User: The target is a Nudix hydrolase domain-containing protein from Leptospiraceae.

Target sequence: MSKHGFFQITQKLFLRDGDSLLVLRDQKSGHGDLPGGRMNEDEFFDDWTQSIFREINEELGEDINIEVNPIPIFVHKHRVNDGNFPCIIIAYNAKLIDGNVKLSDEHDYMEWVDIKKFDPKNLFSEYMLDAVQLYLNQYA

Starting nanobody sequence: QVQLVESGGGLVQAGGSLRLSCAASGSSLIGSLVGWYRQAPGKQRELVAAIAGDGIITYADSVKGRFTLSRDNAKNTVYLQMNSLKPEDTAVYYCNVKQIREYWGQGTQVTVSS

Folding the sequences together gives this model.
Amino acid sequence: MSKHGFFQITQKLFLRDGDSLLVLRDQKSGHGDLPGGRMNEDEFFDDWTQSIFREINEELGEDINIEVNPIPIFVHKHRVNDGNFPCIIIAYNAKLIDGNVKLSDEHDYMEWVDIKKFDPKNLFSEYMLDAVQLYLNQYA
Amino acid sequence: QVQLVESGGGLVQAGGSLRLSCAASGSSLIGSLVGWYRQAPGKQRELVAAIAGDGIITYADSVKGRFTLSRDNAKNTVYLQMNSLKPEDTAVYYCNVKQIREYWGQGTQVTVSS
């Protein structure tokens, strides 16, 4: 039996338009969320920016035009599958160039929040809250 | 509106060199899959060279060692340096950028005479 752990990877974007940050709400859980999502098994040995763009297409649609810095800004612990499975958040900076968000059914809410005024406890919880707070401490 | 403008094509003798440029506007090349394809008359469009969002560069076997792909992020431009050109390299060369959507330039003709 393997002595090494098994972990999922979720890639999350801190997507900015100037001083504004895009935040979402997961429809099923009601918890705050960021654009991005879990990497599929067949994506690990390919270009990791393509898995990011796949998730963005799925969640925000084809008509948003963004720049994603392929160098992560940090990693953070996380739990998925109702807290039953360990996951790693890999966080990236992104910028809105232009275009429009078209939310999928996975999210029922979006907002562009002012990073200098936003209190993440109002939307985020658990490890995602910790990750967003880490970001705001560094970039707000 | 995303636009890709190719330049640098033309007529050259075998053994010569050309440098193709593709300037992007309306979108960023950073983090994108960017590259060049070519299509000769009567053939399918084929990959020549691409640079992935993570920076890994892939070349077609037929051009490896002769062509060099590079990117200037400050100018939002990708280049294809083509050395030791052969008549078999004659084609229309297309710039391609892929992120959420895929974009193509209109193409630039490269003709290599013997």

Reply: All structures here are modelled, and every effect on binding is a prediction drawn from them, not a measurement.

User: Does changing the nanobody by I30V and I100T favour binding or disfavour it?

Reply: It is predicted to disfavour it strongly. The binder's I30, in CDR1, rests against target E67, while I100, in CDR3, lies among target F53, I56, N57, E62 and I64. Threonine may be too polar for that partly hydrophobic patch, but the variant has no reliable placement to confirm this.

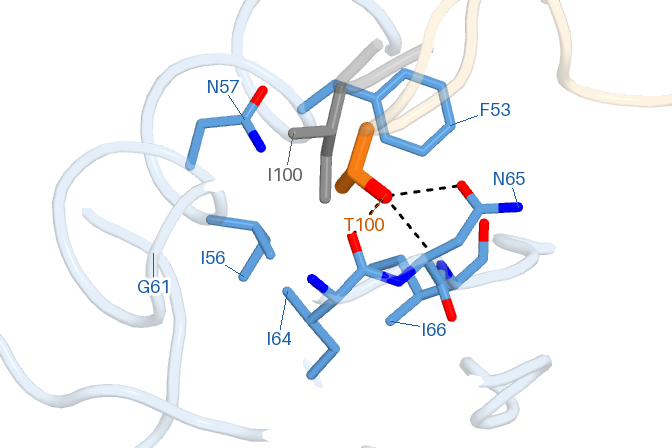
I100T is shown near target F53, I56 and I64, with the old side chain gray, the new one orange and target residues blue. Only one of the repeated predictions is pictured each time, with dashes for its possible hydrogen bonds; the discussion ignores those that don't recur across predictions.

User: Would the G53D and I100L variant bind more weakly than the starting design, or more strongly?

Reply: Much more weakly, by prediction. The backbone of binder G53, in CDR2, hydrogen-bonds to target D47, so an aspartate there could be repelled. Leucine keeps binder position 100 hydrophobic but changes its branching. With no dependable bound structure, the cause stays uncertain.

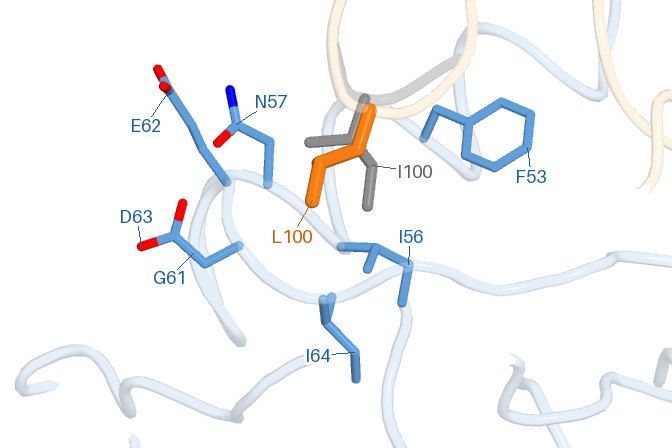
I100L is overlaid on the earlier pose, near target F53, I56 and E62.

User: In the model, do I30L and Q99N tighten or loosen the complex?

Reply: They tighten the modelled complex, and both carry forward in the best design so far. Binder L30 keeps the contact with target E67 and also reaches P70, whose ring offers leucine a plausible nonpolar partner. N99, in CDR3, lies against target F53 as the longer glutamine does.

Nearby, binder I100 trades its packing against target N57 and I64 for a backbone hydrogen bond to N57, and binder S27 loses its hydrogen bond to target N65. Neither substitution can take the credit alone.

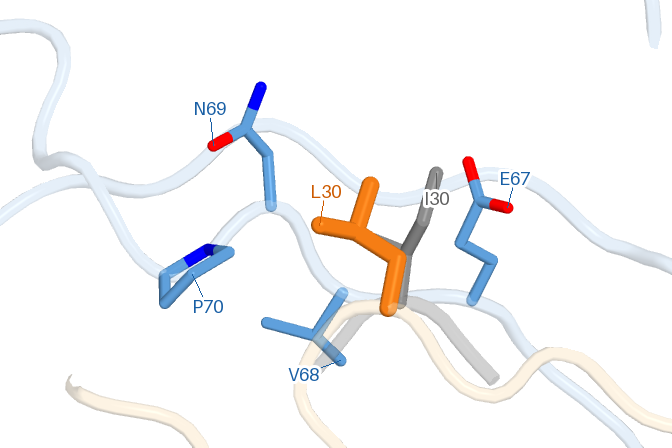
I30L is shown beside target E67, V68, N69 and P70.

User: True or false: the G26F and G53R variant binds less tightly than the best design so far.

Reply: True, it is predicted to bind far less tightly. Binder G26 in CDR1 and G53 in CDR2 make backbone hydrogen bonds to target N65 and D47, respectively. Bulky side chains may disturb those close approaches, although the variant cannot be placed with confidence.

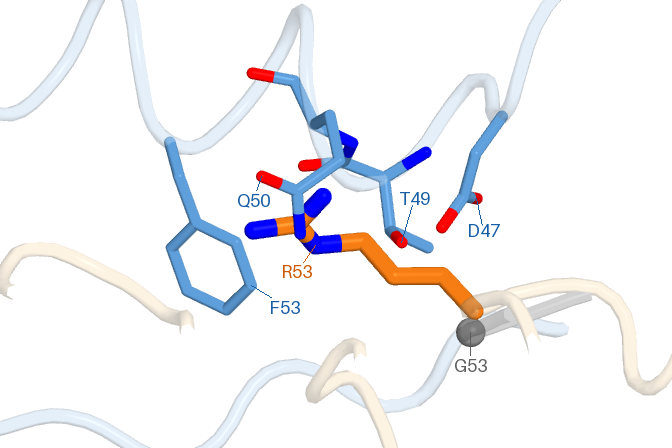
G53R is superimposed on the earlier pose, near target D47, T49 and Q50.

User: Is binding impaired by S28Y and L30G?

Reply: Yes, predicted binding is badly impaired. In CDR1, Y28 still touches target E67 but lacks serine's hydrogen bond to it. G30 gives up leucine's packing against target E67 and P70 and only grazes V68. A new contact between binder K98 and target Q50 apparently cannot compensate.

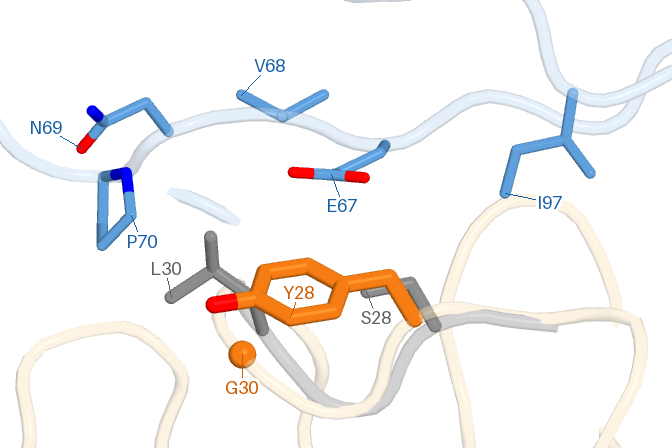
S28Y and L30G are shown with target E67, V68 and P70.

User: Do G31K and L33H favour binding or disfavour it?

Reply: They disfavour it heavily in the model. In CDR1, G31 makes a backbone hydrogen bond to target T49, and L33 leans on target Q50. A long, charged lysine may crowd the first site, and histidine makes the second more polar, but no trustworthy arrangement emerges to check either idea.

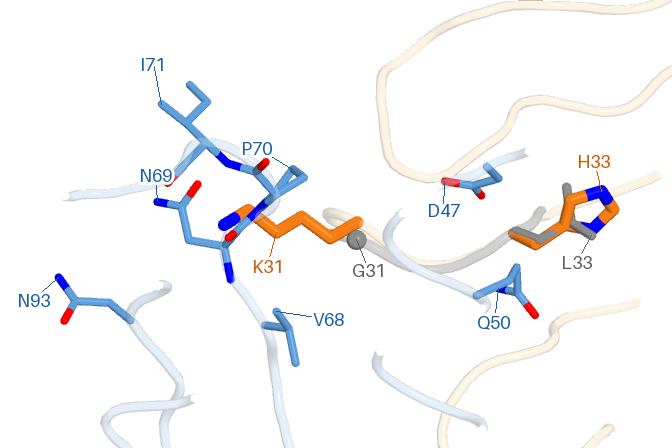
G31K and L33H are laid over the earlier pose, near target D47, Q50 and V68.

User: Would the S28P and R101Y variant bind more weakly than the best design so far, or more strongly?

Reply: Far more weakly, the prediction says. Proline lacks the hydroxyl that binder S28 can offer target E67. Tyrosine lacks the charge that lets R101, in CDR3, form a salt bridge with target D63. Either loss could matter, though the new contacts are unresolved.

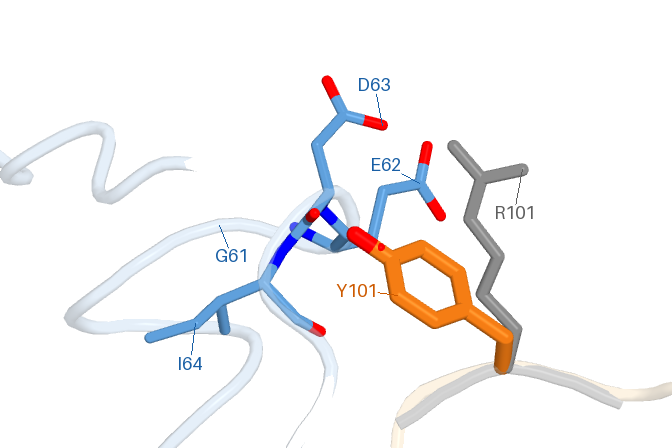
R101Y is overlaid on the earlier pose, beside target E62 and D63.

User: In the model, do G31S and I100T tighten or loosen the complex?

Reply: They loosen the modelled complex greatly. Binder S31 keeps the backbone bond to target T49, adds packing against F53 and V68, and hydrogen-bonds to the V68 backbone. Binder T100 retains target F53 and N57 and bonds to the I64 backbone, but no longer packs against I56 or E62. The lost packing, or the cost of burying polar groups, may outweigh the added hydrogen bonds.

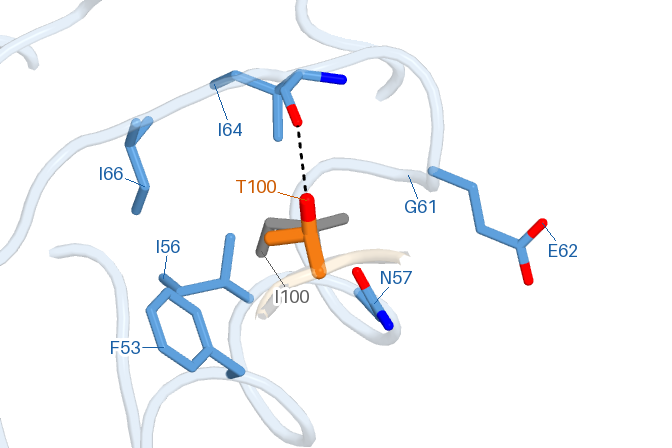
I100T is shown among target F53, I56, N57 and I64.

User: True or false: the D54S and I100R variant binds less tightly than the best design so far.

Reply: True, and the predicted loss is large. Binder D54, in CDR2, sits near the like-charged target D47, so serine should ease that repulsion. Arginine, however, puts a long, charged side chain where isoleucine meets target F53 and I56. That seems the likelier problem, but the model settles on no convincing complex.

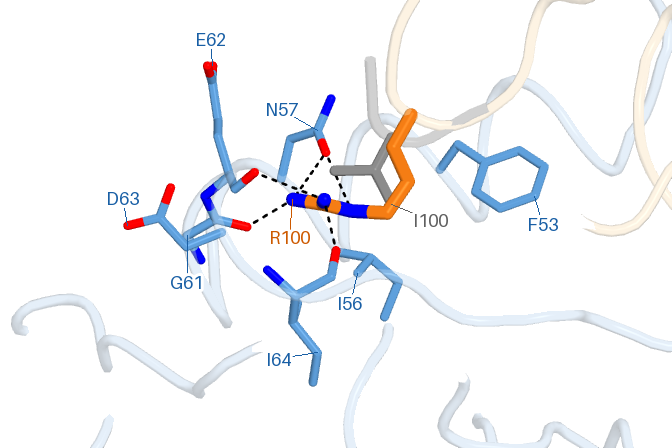
I100R is shown near target F53, I56 and E62.

User: Is binding impaired by L33R and R101L?

Reply: Yes, it is expected to be severely impaired. Arginine replaces the binder's nonpolar contact with target Q50, while L101 cannot form the salt bridge to target D63. Losing the positive charge beside that acidic loop may be costly, though how this variant would sit is unclear.

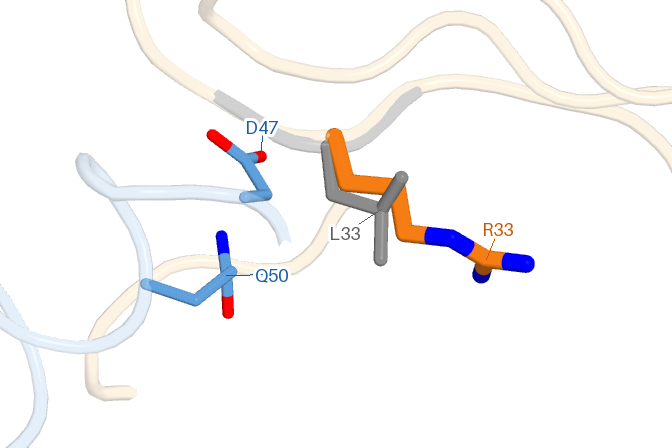
L33R is superimposed on the earlier pose, near target D47 and Q50.

User: Do G31D and D54N favour binding or disfavour it?

Reply: They sharply disfavour predicted binding. Binder N54 removes the like charge near target D47, but D31 adds a charged side chain where glycine bonds to target T49. No reliable structure results. Lysine, serine and aspartate at binder position 31 all accompany large losses, which suggests a preference for glycine, although each comes with another substitution.

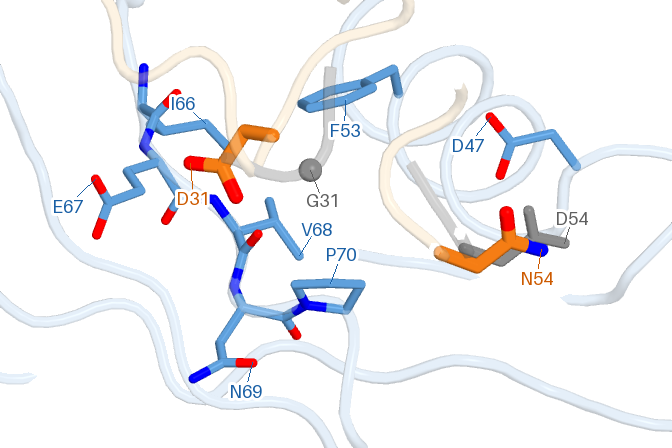
G31D and D54N are laid over the earlier pose, near target D47, F53 and V68.

User: Would the S28Q and R101P variant bind more weakly than the best design so far, or more strongly?

Reply: Much more weakly, according to the model. Glutamine may be too long to reproduce the hydrogen bond from binder S28 to target E67. Proline removes arginine's means of bonding to target E62 and D63 and may distort CDR3. Both are inferences, since the variant's placement is uncertain.

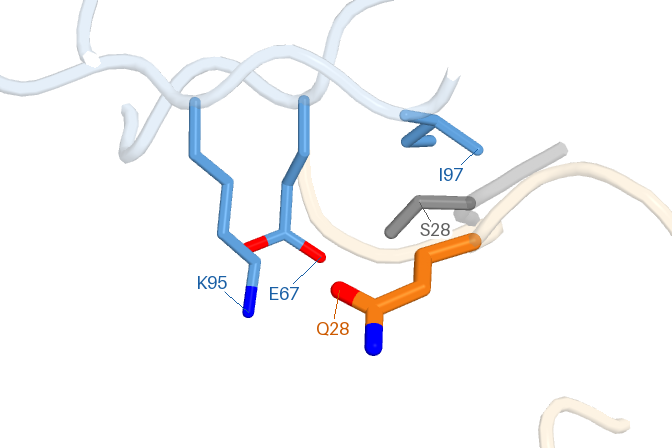
S28Q is overlaid on the earlier pose, near target E67, K95 and I97.

User: In the model, do L30F and L33F tighten or loosen the complex?

Reply: Neither; predicted binding is about the same, so the leucines stay. Binder F30 keeps target E67 and P70 and adds N69. However, F33 only brushes target Q50, and binder G31 loses its backbone bond to target T49. The gains and losses may cancel.

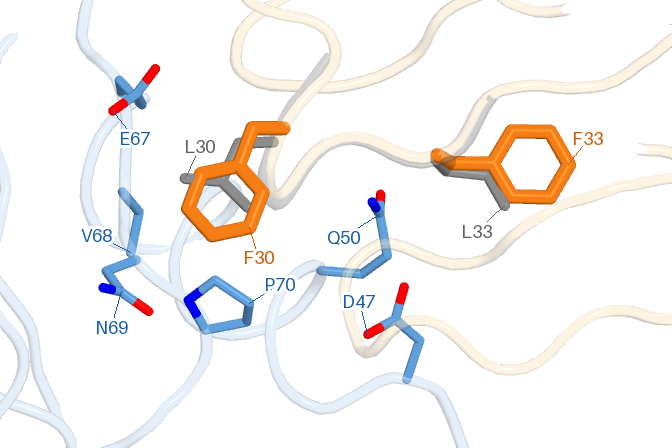
L30F and L33F are shown with target Q50, E67, N69 and P70.

User: True or false: the I100V and R101K variant binds less tightly than the best design so far.

Reply: False; it is predicted to bind more tightly, and both substitutions are kept. Binder V100 retains target F53 and E62 and the backbone bond to N57, while trading contact with I56 for packing against N57 and I66. K101 loses arginine's hydrogen bond to the target E62 backbone but still lies against E62 and pairs with D63. Smaller side chains of the same chemical character may let CDR3 fit better, though their separate effects are unknown.

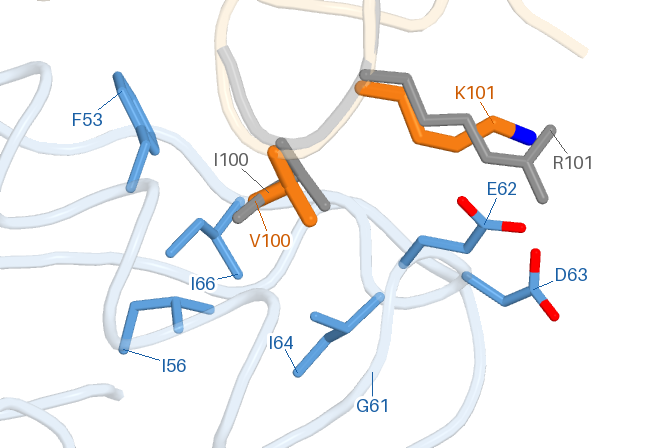
I100V and R101K are shown with target F53, E62, D63 and I66.

User: Is binding impaired by A52G and G53S?

Reply: Not at all; predicted binding is enhanced, and this pair is kept too. In CDR2, G52 gives up most of alanine's contact with target D47. S53 preserves the backbone bond to D47, adds hydrogen bonds to target D47 and T49, and nestles against T49 and P70.

Elsewhere, binder S27 regains its bond to target N65, and binder N99 bonds to the target I66 backbone. A small, neutral hydroxyl side chain seems to suit this polar spot better than aspartate or arginine, perhaps helped by the flexible glycine beside it.

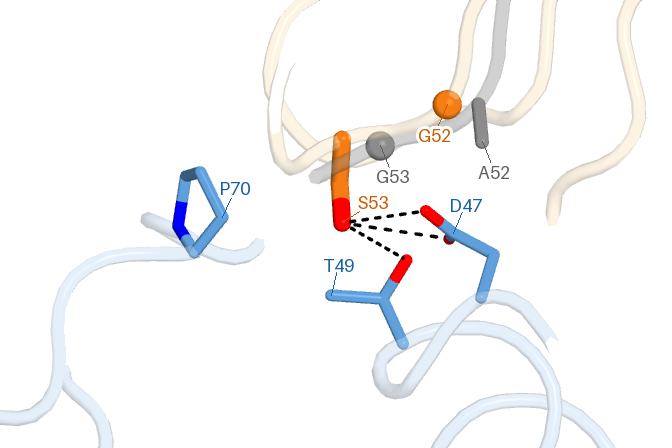
A52G and G53S are shown beside target D47, T49 and P70.

User: Which design is best overall?

Reply: The one carrying I30L, A52G, G53S, Q99N, I100V and R101K. It is predicted to bind far better than the starting design, and its interface is modelled with confidence.

Final sequence: QVQLVESGGGLVQAGGSLRLSCAASGSSLLGSLVGWYRQAPGKQRELVAAIGSDGIITYADSVKGRFTLSRDNAKNTVYLQMNSLKPEDTAVYYCNVKNVKEYWGQGTQVTVSS

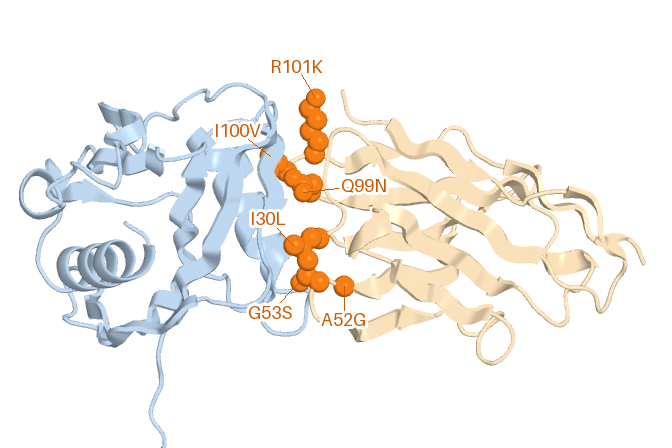
The whole final complex is shown with the target pale blue, the binder pale orange and the side chains that differ from the start as orange spheres.

User: What does this target want from a binder?

Reply: In CDR3, the predictions favour a compact hydrophobic residue, V100, against target F53, I56, I64 and I66. It is flanked by N99, which touches target F53 and bonds to the I66 backbone, and by a positive charge, K101, at target E62 and D63.

In CDR1, they favour glycines at 26 and 31 for backbone bonds to target N65 and T49, serines at 27 and 28 for bonds to target N65 and E67, and hydrophobic residues at 30 and 33 against target P70 and Q50. In CDR2, they favour the small G52 and S53 pair beside target D47 and T49.

They argue against polar or charged residues at binder position 100, losing the charge at 101, adding charge at 53, stripping the side chain from 30, and replacing G26, S28 or G31. Because every variant pairs two substitutions, each single-position preference remains an inference.